Researcher: The binder covers one helical face of the target, along with nearby loops and a patch on another helical stretch. The target is an HTH cro/C1-type domain-containing protein from Flavobacterium, possibly just one domain of it. The binder is a nanobody, numbered sequentially along its chain.

Target: MEKSKEELDKEILLVAEKIKALRVKAGYTSYETFAFTNDINRVQYYRIEKGQNITLKTLIKVLKIHNLTLEEFFKDLQSY

Starting nanobody: QVQLVESGGGLVQAGGSLRLSCAASGFTFDIRSMYWYRQAPGKEREWVAAILLDGRWTEYADSVKGRFTISRDNAKNTVYLQMNSLKPEDTAVYYCYVDIDGNYWGQGTQVTVSA

In silico complex, binder last:
């Protein structure tokens, strides 16, 4: 059964919010400082944290900053 | 507007437990990850725990793993921190935090753990 558009947007929001949480865990309360320190355009990074539907390449790039694989990132986001 | 009000702090002996609460208002709570921080005397504020918007993912600082549990009740707009096996080094002011296009902190609640 295909998920509705609303369910897909919610899953994207979960990804965005986990990315934000990884930034907070890394010691940054400022997304601007995090983006600057890691050479990411701050507007692009802001949009990622707000739930932009991003490419896999973009996600892999962000996860490398946190030394995470796709598997490690998604294992805790599985829907039950 | 955005308000975070912590409660539940106090004095407890080492090995004891406390449960902190953070009542949130002024924003859509169930789409926001929530966080606990703490600040010990003379030290910088440090992250303690995070919980995803629906509670499915939690994470903890190494110093508290296995002893602290973050949880949330989205119907009550409240996040909790259950603190077990408390140690004197857990003594700090504990803050609730959320990032909504800016940093929002509660006033903090004092936790003091006596030897």
């Amino acid at each position: 059964m295909e998920k509705s558009k609303e369910e897909l947007d919610k899953e994207i929001l979960l990804v965005a919010e986990k990315i934000k949480a990884l930034r907070v865990k890394a010691g940054y309360t400022s997304y601007e400082t995090f983006a600057f320190t890691n050479d990411i355009n701050r507007v692009q990074y802001y949009r990622i944290e707000k739930g932009q539907n991003i490419t896999l390449k973009t996600l892999i790039k962000v996860l490398k900053i946190h030394n995470l694989t796709l598997e490690e990132f998604f294992k805790d986001l599985q829907s039950y | 507007q955005v308000q975070l009000v912590e409660s539940g702090g106090g004095l407890v002996q080492a090995g004891g437990s406390l449960r902190l609460s953070c009542a949130a208002s002024g924003f859509t709570f169930d789409i926001r990850s929530m966080y606990w921080y703490r600040q010990a005397p003379g030290k910088e504020r440090e992250w303690v725990a995070a919980i995803l918007l629906d509670g499915r993912w939690t994470e903890y600082a190494d110093s508290v793993k296995g002893r602290f549990t973050i949880s949330r009740d989205n119907a009550k707009n409240t996040v909790y921190l259950q603190m077990n096996s408390l140690k004197p080094e857990d003594t700090a002011v504990y803050y609730c935090y959320v990032d909504i296009d800016g940093n929002y902190w509660g006033q903090g609640t004092q936790v003091t753990v006596s030897a």

Modeller: All structures and binding effects here are computed predictions, not measurements. The target face mixes nonpolar L13, L14, A21 and V24 with charged E17, K18, K20, R23 and K25. The nanobody's CDR1 and CDR2 lie along it, with CDR2 extending to the target loop around L77. CDR3 reaches target T29, Y46 and K50, while framework aromatics meet V24 and T29.

Researcher: The first trial is I to T at position 31, in CDR1. How does it affect binding?

Modeller: Binding is predicted to improve, so this becomes the current lead. Threonine rests against target L13 just as isoleucine does, and neighbouring binder R32 gains a salt bridge to target E17. The smaller, more polar side chain may let the loop settle differently.

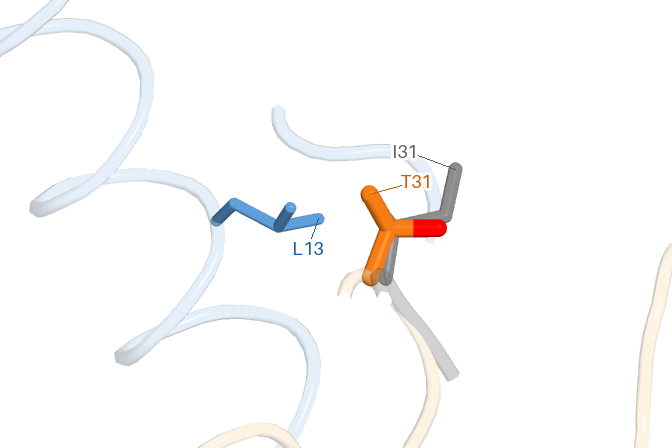
I to T at position 31 beside target L13, with the old side chain gray, the new one orange and target residues blue. Here and below, any dashes link polar atoms that lie close in one sampled model; the text counts only contacts that most of the models share.

Researcher: With L to F at position 53 and R to V at position 56, both in CDR2, does the binder hold on differently?

Modeller: It is predicted to hold better, and both substitutions carry forward. F53 keeps leucine's contacts with target L13, L14 and E17 and also reaches K10, plausibly because a ring covers more of this largely nonpolar patch. V56 lies against target Q78, giving up arginine's packing on L14 and L77 and its hydrogen bond to the L77 backbone. Binder D54 now touches L14, and the R32 salt bridge disappears. Neither substitution can take the credit alone.

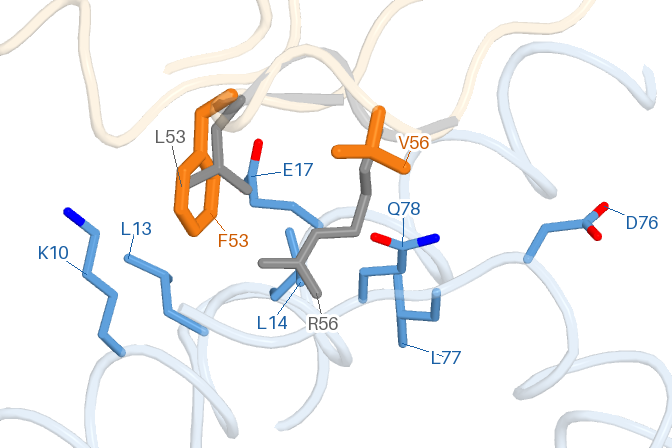
L to F at position 53 and R to V at position 56, with target K10, L13, L14, E17 and D76 to Q78.

Researcher: Does N to K at position 103, in CDR3, enhance affinity over the current lead?

Modeller: No, predicted affinity falls. Asparagine packs against target T29, whereas lysine hydrogen bonds to its backbone, and binder Y97 loses T29. New CDR2 contacts with target D76 and Q78 don't compensate. The longer side chain may disturb the fit around T29.

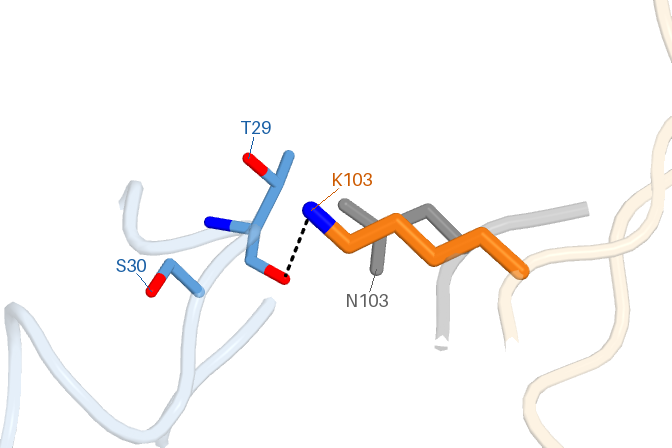
N to K at position 103, with target T29 and S30.

Researcher: What is the effect of D to N at position 54, in CDR2?

Modeller: Predicted binding is about the same, so the lead keeps aspartate. Asparagine still touches target L14 and adds hydrogen bonds to the backbone of D76 and Q78, while binder V56 picks up D76. The contacts don't explain why this brings no gain.

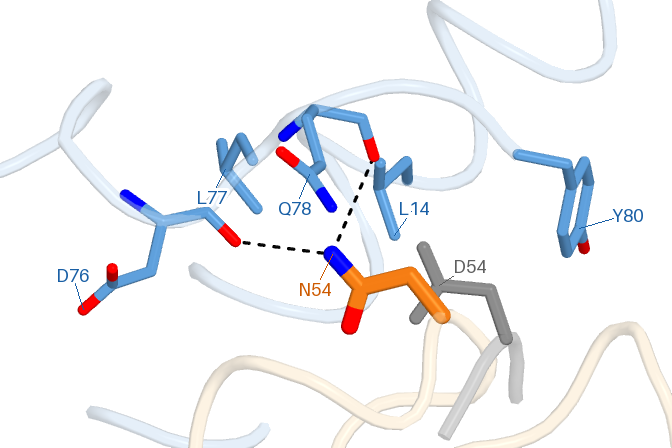
D to N at position 54, with target L14, D76, L77, Q78 and Y80.

Researcher: Does the grip change with T to R at position 31 and Y to W at position 35, both in CDR1?

Modeller: Yes, the predicted hold is far weaker. R31 keeps target L13 but brings its positive charge close to K10. W35 retains A21 and V24 and reaches K20, but lacks tyrosine's hydrogen bond to the A21 backbone. Binder Y37, Y97 and D101 also lose packing. Repulsion, extra bulk or both could be responsible.

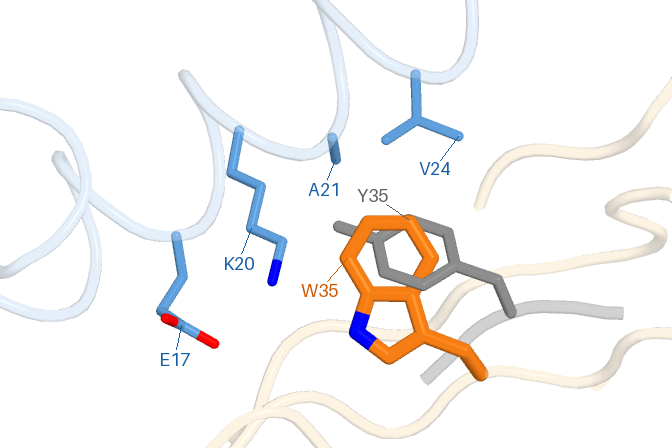
Y to W at position 35, with target E17, K20, A21 and V24.

Researcher: Is affinity enhanced by Y to N at position 35 together with Y to H at position 97, in CDR3?

Modeller: No, it is predicted to drop sharply. N35 loses target A21 and only grazes V24, while H97 fails to keep tyrosine's contact with T29. Binder W47 also leaves V24, and F53 leaves K10. Both replacements are smaller and more polar, and probably leave surface uncovered, though their effects can't be separated.

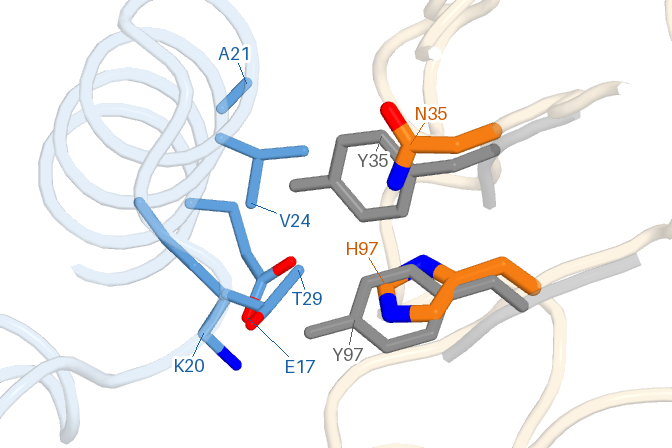
Y to N at position 35 and Y to H at position 97, with target E17, K20, A21, V24 and T29.

Researcher: How does Y to D at position 97 affect binding?

Modeller: Binding is predicted to suffer badly. Tyrosine lies against target T29, but aspartate finds no lasting partner. Binder N103 loses T29 too, Y37 leaves V24, and D101 stops packing on Y46. Since this substitution comes alone, it suggests the ring also supports neighbouring contacts.

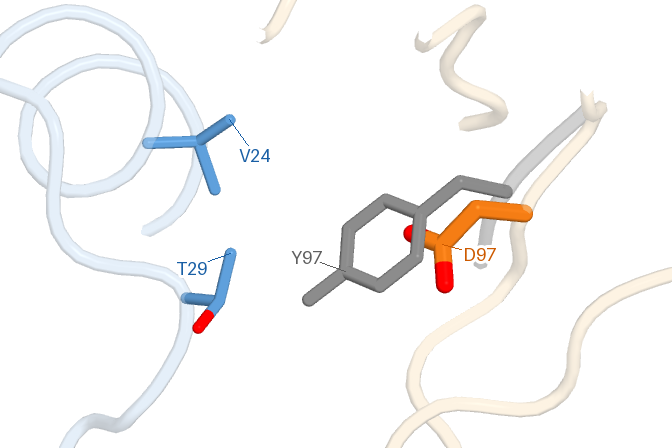
Y to D at position 97, with target V24 and T29.

Researcher: If we swap in N to H at position 103, does the hold differ?

Modeller: Yes, the modelled hold weakens. Histidine touches target T29 as asparagine does, and binder D99 gains a salt bridge to K20. However, binder T31 loses L13 and D101 loses its packing on Y46. As with lysine, a larger side chain may shift how the binder sits.

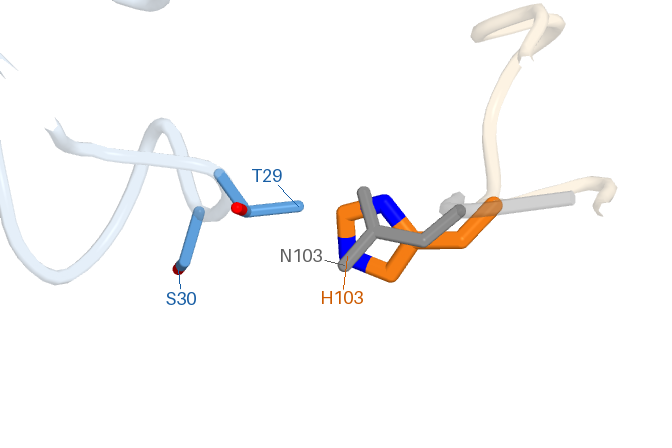
N to H at position 103, with target T29 and S30.

Researcher: Do D to F at position 54 and Y to S at position 97 raise affinity?

Modeller: No, predicted affinity is much lower. F54 keeps target L14 and adds Y80, but S97 loses T29. Binder T31 and Y37 lose their packing on L13 and V24, S33 loses its backbone hydrogen bond to E17, and K65 approaches the like-charged target K25. This fits the cost of removing Y97, but leaves phenylalanine's own effect unknown.

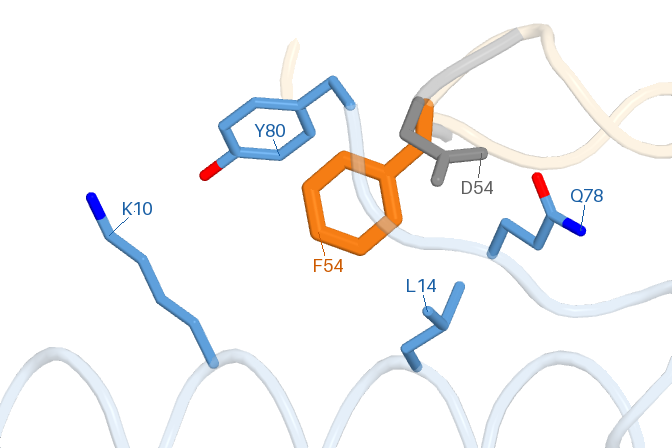
D to F at position 54, with target K10, L14, Q78 and Y80.

Researcher: What does D to N at position 99, in CDR3, do to binding?

Modeller: Predicted binding is far worse, and no reliable bound arrangement emerges. In the lead, D99 forms a salt bridge with target R23 and both packing and a backbone hydrogen bond with K20. Asparagine is similar in size but neutral, so the charge probably matters, despite target E49 nearby.

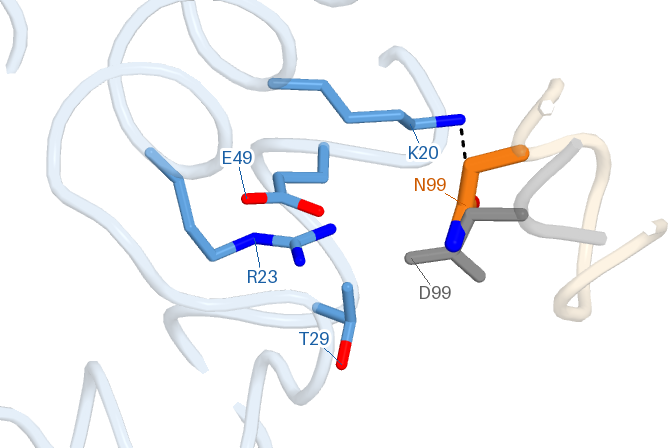
D to N at position 99, with target K20, R23, T29 and E49.

Researcher: Does N to G at position 103 alter the hold?

Modeller: Yes, it is expected to loosen greatly. Glycine loses asparagine's contact with target T29, binder Y97 loses it as well, and D101 comes away from Y46. Removing the side chain may make CDR3 too flexible. Asparagine seems to fit better than either the larger or smaller residues tried.

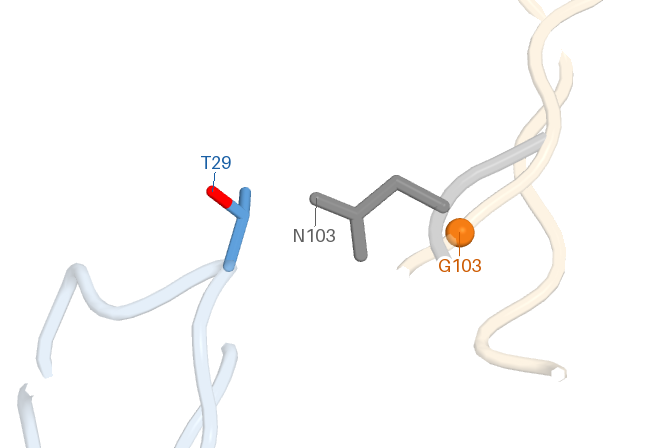
N to G at position 103, with target T29.

Researcher: Does Y to P at position 35 give higher affinity?

Modeller: No, far lower in the prediction. Proline loses tyrosine's packing and hydrogen bond at target A21 and scarcely reaches V24. It may also distort the binder's backbone. New bonds from binder R32 to E17 and from D54 to Q78 don't make up the difference.

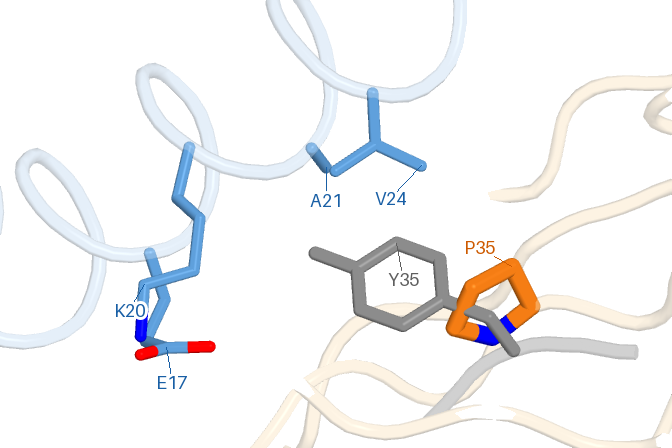
Y to P at position 35, with target E17, K20, A21 and V24.

Researcher: How does binding respond to S to Y at position 33, in CDR1?

Modeller: It is predicted to deteriorate severely, with no trustworthy placement on the target. Serine makes both side-chain and backbone hydrogen bonds with target E17. Tyrosine also has a hydroxyl, but its ring is probably too large for such a close approach.

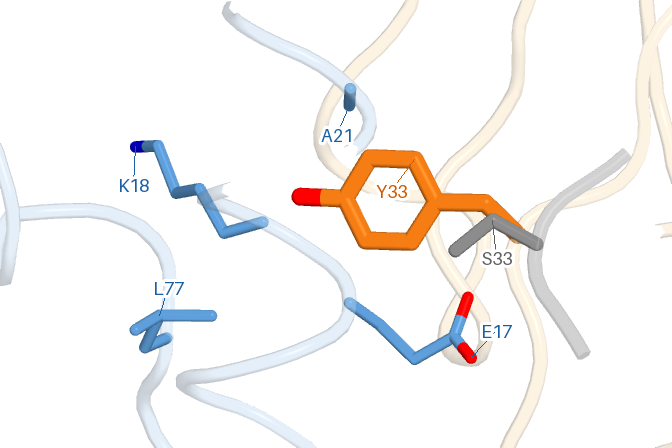
S to Y at position 33, with target E17, K18, A21 and L77.

Researcher: Does the binder hold differently with E to Q at position 59, in CDR2, and D to G at position 101, in CDR3?

Modeller: Yes, its predicted hold is much poorer. Q59 stays against target K25, but a hydrogen bond replaces the salt bridge. G101 gives up aspartate's salt bridge to K50 and its hydrogen bond and packing with Y46. Binder Y97 and N103 also leave T29. Losing acids opposite lysines is a likely cause, though neither substitution is isolated.

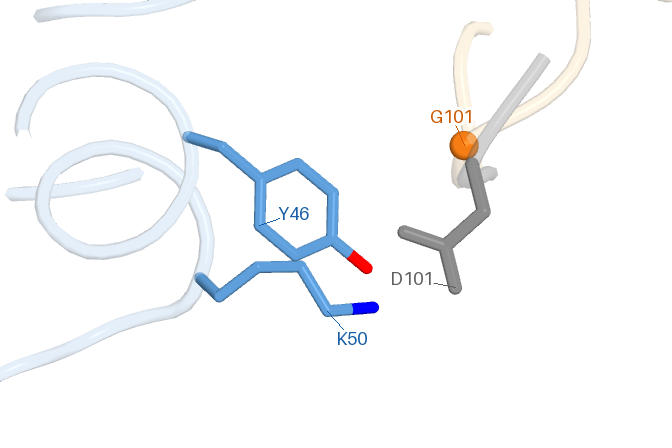
D to G at position 101, with target Y46 and K50.

Researcher: Is affinity any greater with Y to R at position 35?

Modeller: No, predicted affinity falls steeply, and the complex can't be modelled with confidence. Tyrosine covers target A21 and V24 and hydrogen bonds to the A21 backbone. Arginine would probably match that nonpolar patch poorly, while adding positive charge near K20.

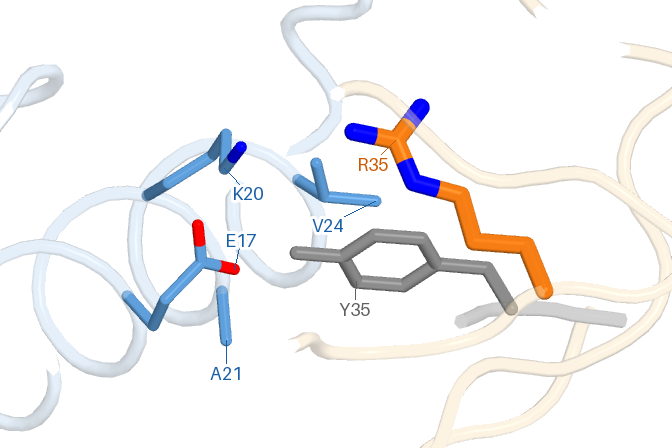
Y to R at position 35, with target E17, K20, A21 and V24.

Researcher: What is the effect of R to T at position 32, in CDR1?

Modeller: Predicted binding improves, making this the current lead. Arginine sits near target K20 and K50, both positive, and bridges to E17 in only some variants. Threonine merely brushes E17, so the benefit probably comes from relieving repulsion.

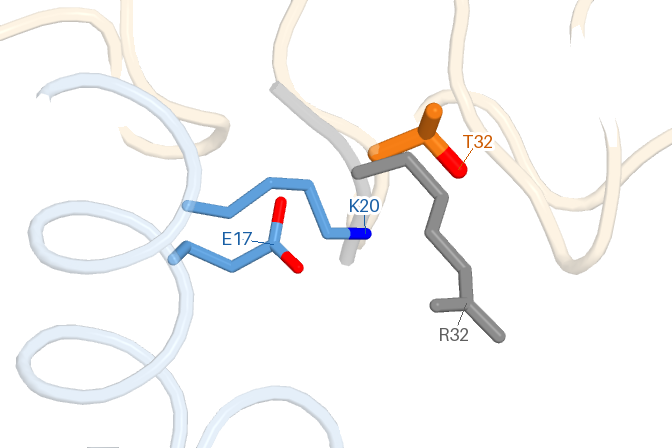
R to T at position 32, with target E17 and K20.

Researcher: If we put D to N at position 54 into this lead, does the hold change?

Modeller: Yes, it is predicted to strengthen, and the substitution is kept. Asparagine retains target L14 and hydrogen bonds to the L77 backbone, while binder V56 gains packing on L77. An amide can donate a hydrogen bond that charged aspartate cannot. The same substitution is neutral with R32 present, so its value seems to depend on context, though the contacts don't show how the positions are linked.

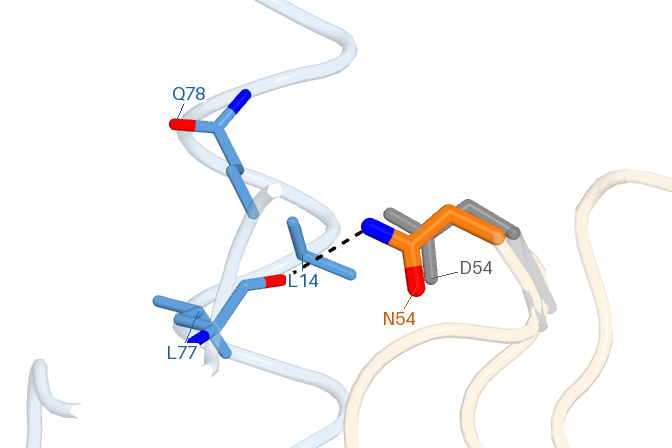
D to N at position 54, with target L14, L77 and Q78.

Researcher: Does F to N at position 53 enhance affinity?

Modeller: No, predicted affinity is greatly diminished. Phenylalanine spans target K10, L13, L14 and E17, but asparagine keeps only E17, and binder V56 loses L77. A small polar side chain apparently can't cover the leucine patch.

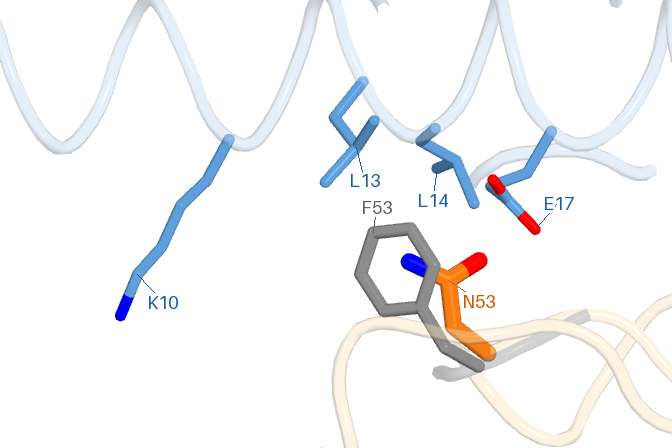
F to N at position 53, with target K10, L13, L14 and E17.

Researcher: Which design is best overall?

Modeller: The one combining I to T at position 31, R to T at position 32, L to F at position 53, D to N at position 54 and R to V at position 56. It is predicted to bind far better than the starting nanobody, with a confidently modelled interface.

Final nanobody: QVQLVESGGGLVQAGGSLRLSCAASGFTFDTTSMYWYRQAPGKEREWVAAILFNGVWTEYADSVKGRFTISRDNAKNTVYLQMNSLKPEDTAVYYCYVDIDGNYWGQGTQVTVSA

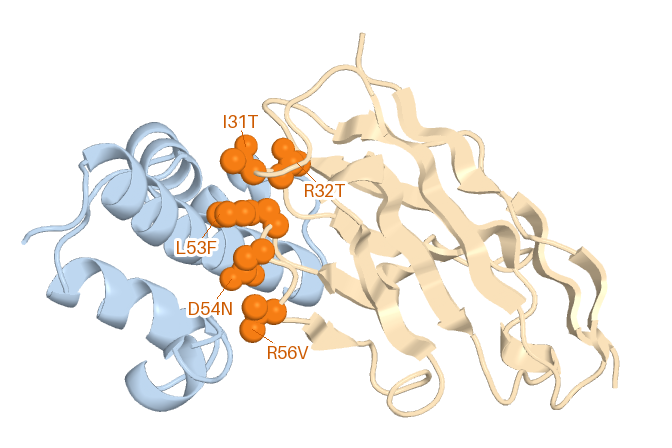
The whole final complex, with the target pale blue, the binder pale orange and side chains that differ from the start as orange spheres.

Researcher: What does this target want from a binder?

Modeller: The predictions favor a large hydrophobic side chain at binder position 53, over target L13 and L14, and tyrosines at 35 and 97, against A21, V24 and T29. Position 33 suits a small hydrogen-bonding residue facing E17, and 103 suits asparagine beside T29. An acid is favored at 99, opposite R23, and probably at 59 and 101, opposite K25 and K50, although those are only changed together. Threonine suits 31 and 32, and with T32 present, asparagine at 54 helps engage the L77 loop alongside V56.

The predictions argue against positive charge in CDR1 near the target's lysines, bulk at 33, neutralising D99, and replacing the aromatics at 35, 53 and 97 with small or polar residues. An added hydrogen bond or salt bridge is not enough when packing is lost elsewhere.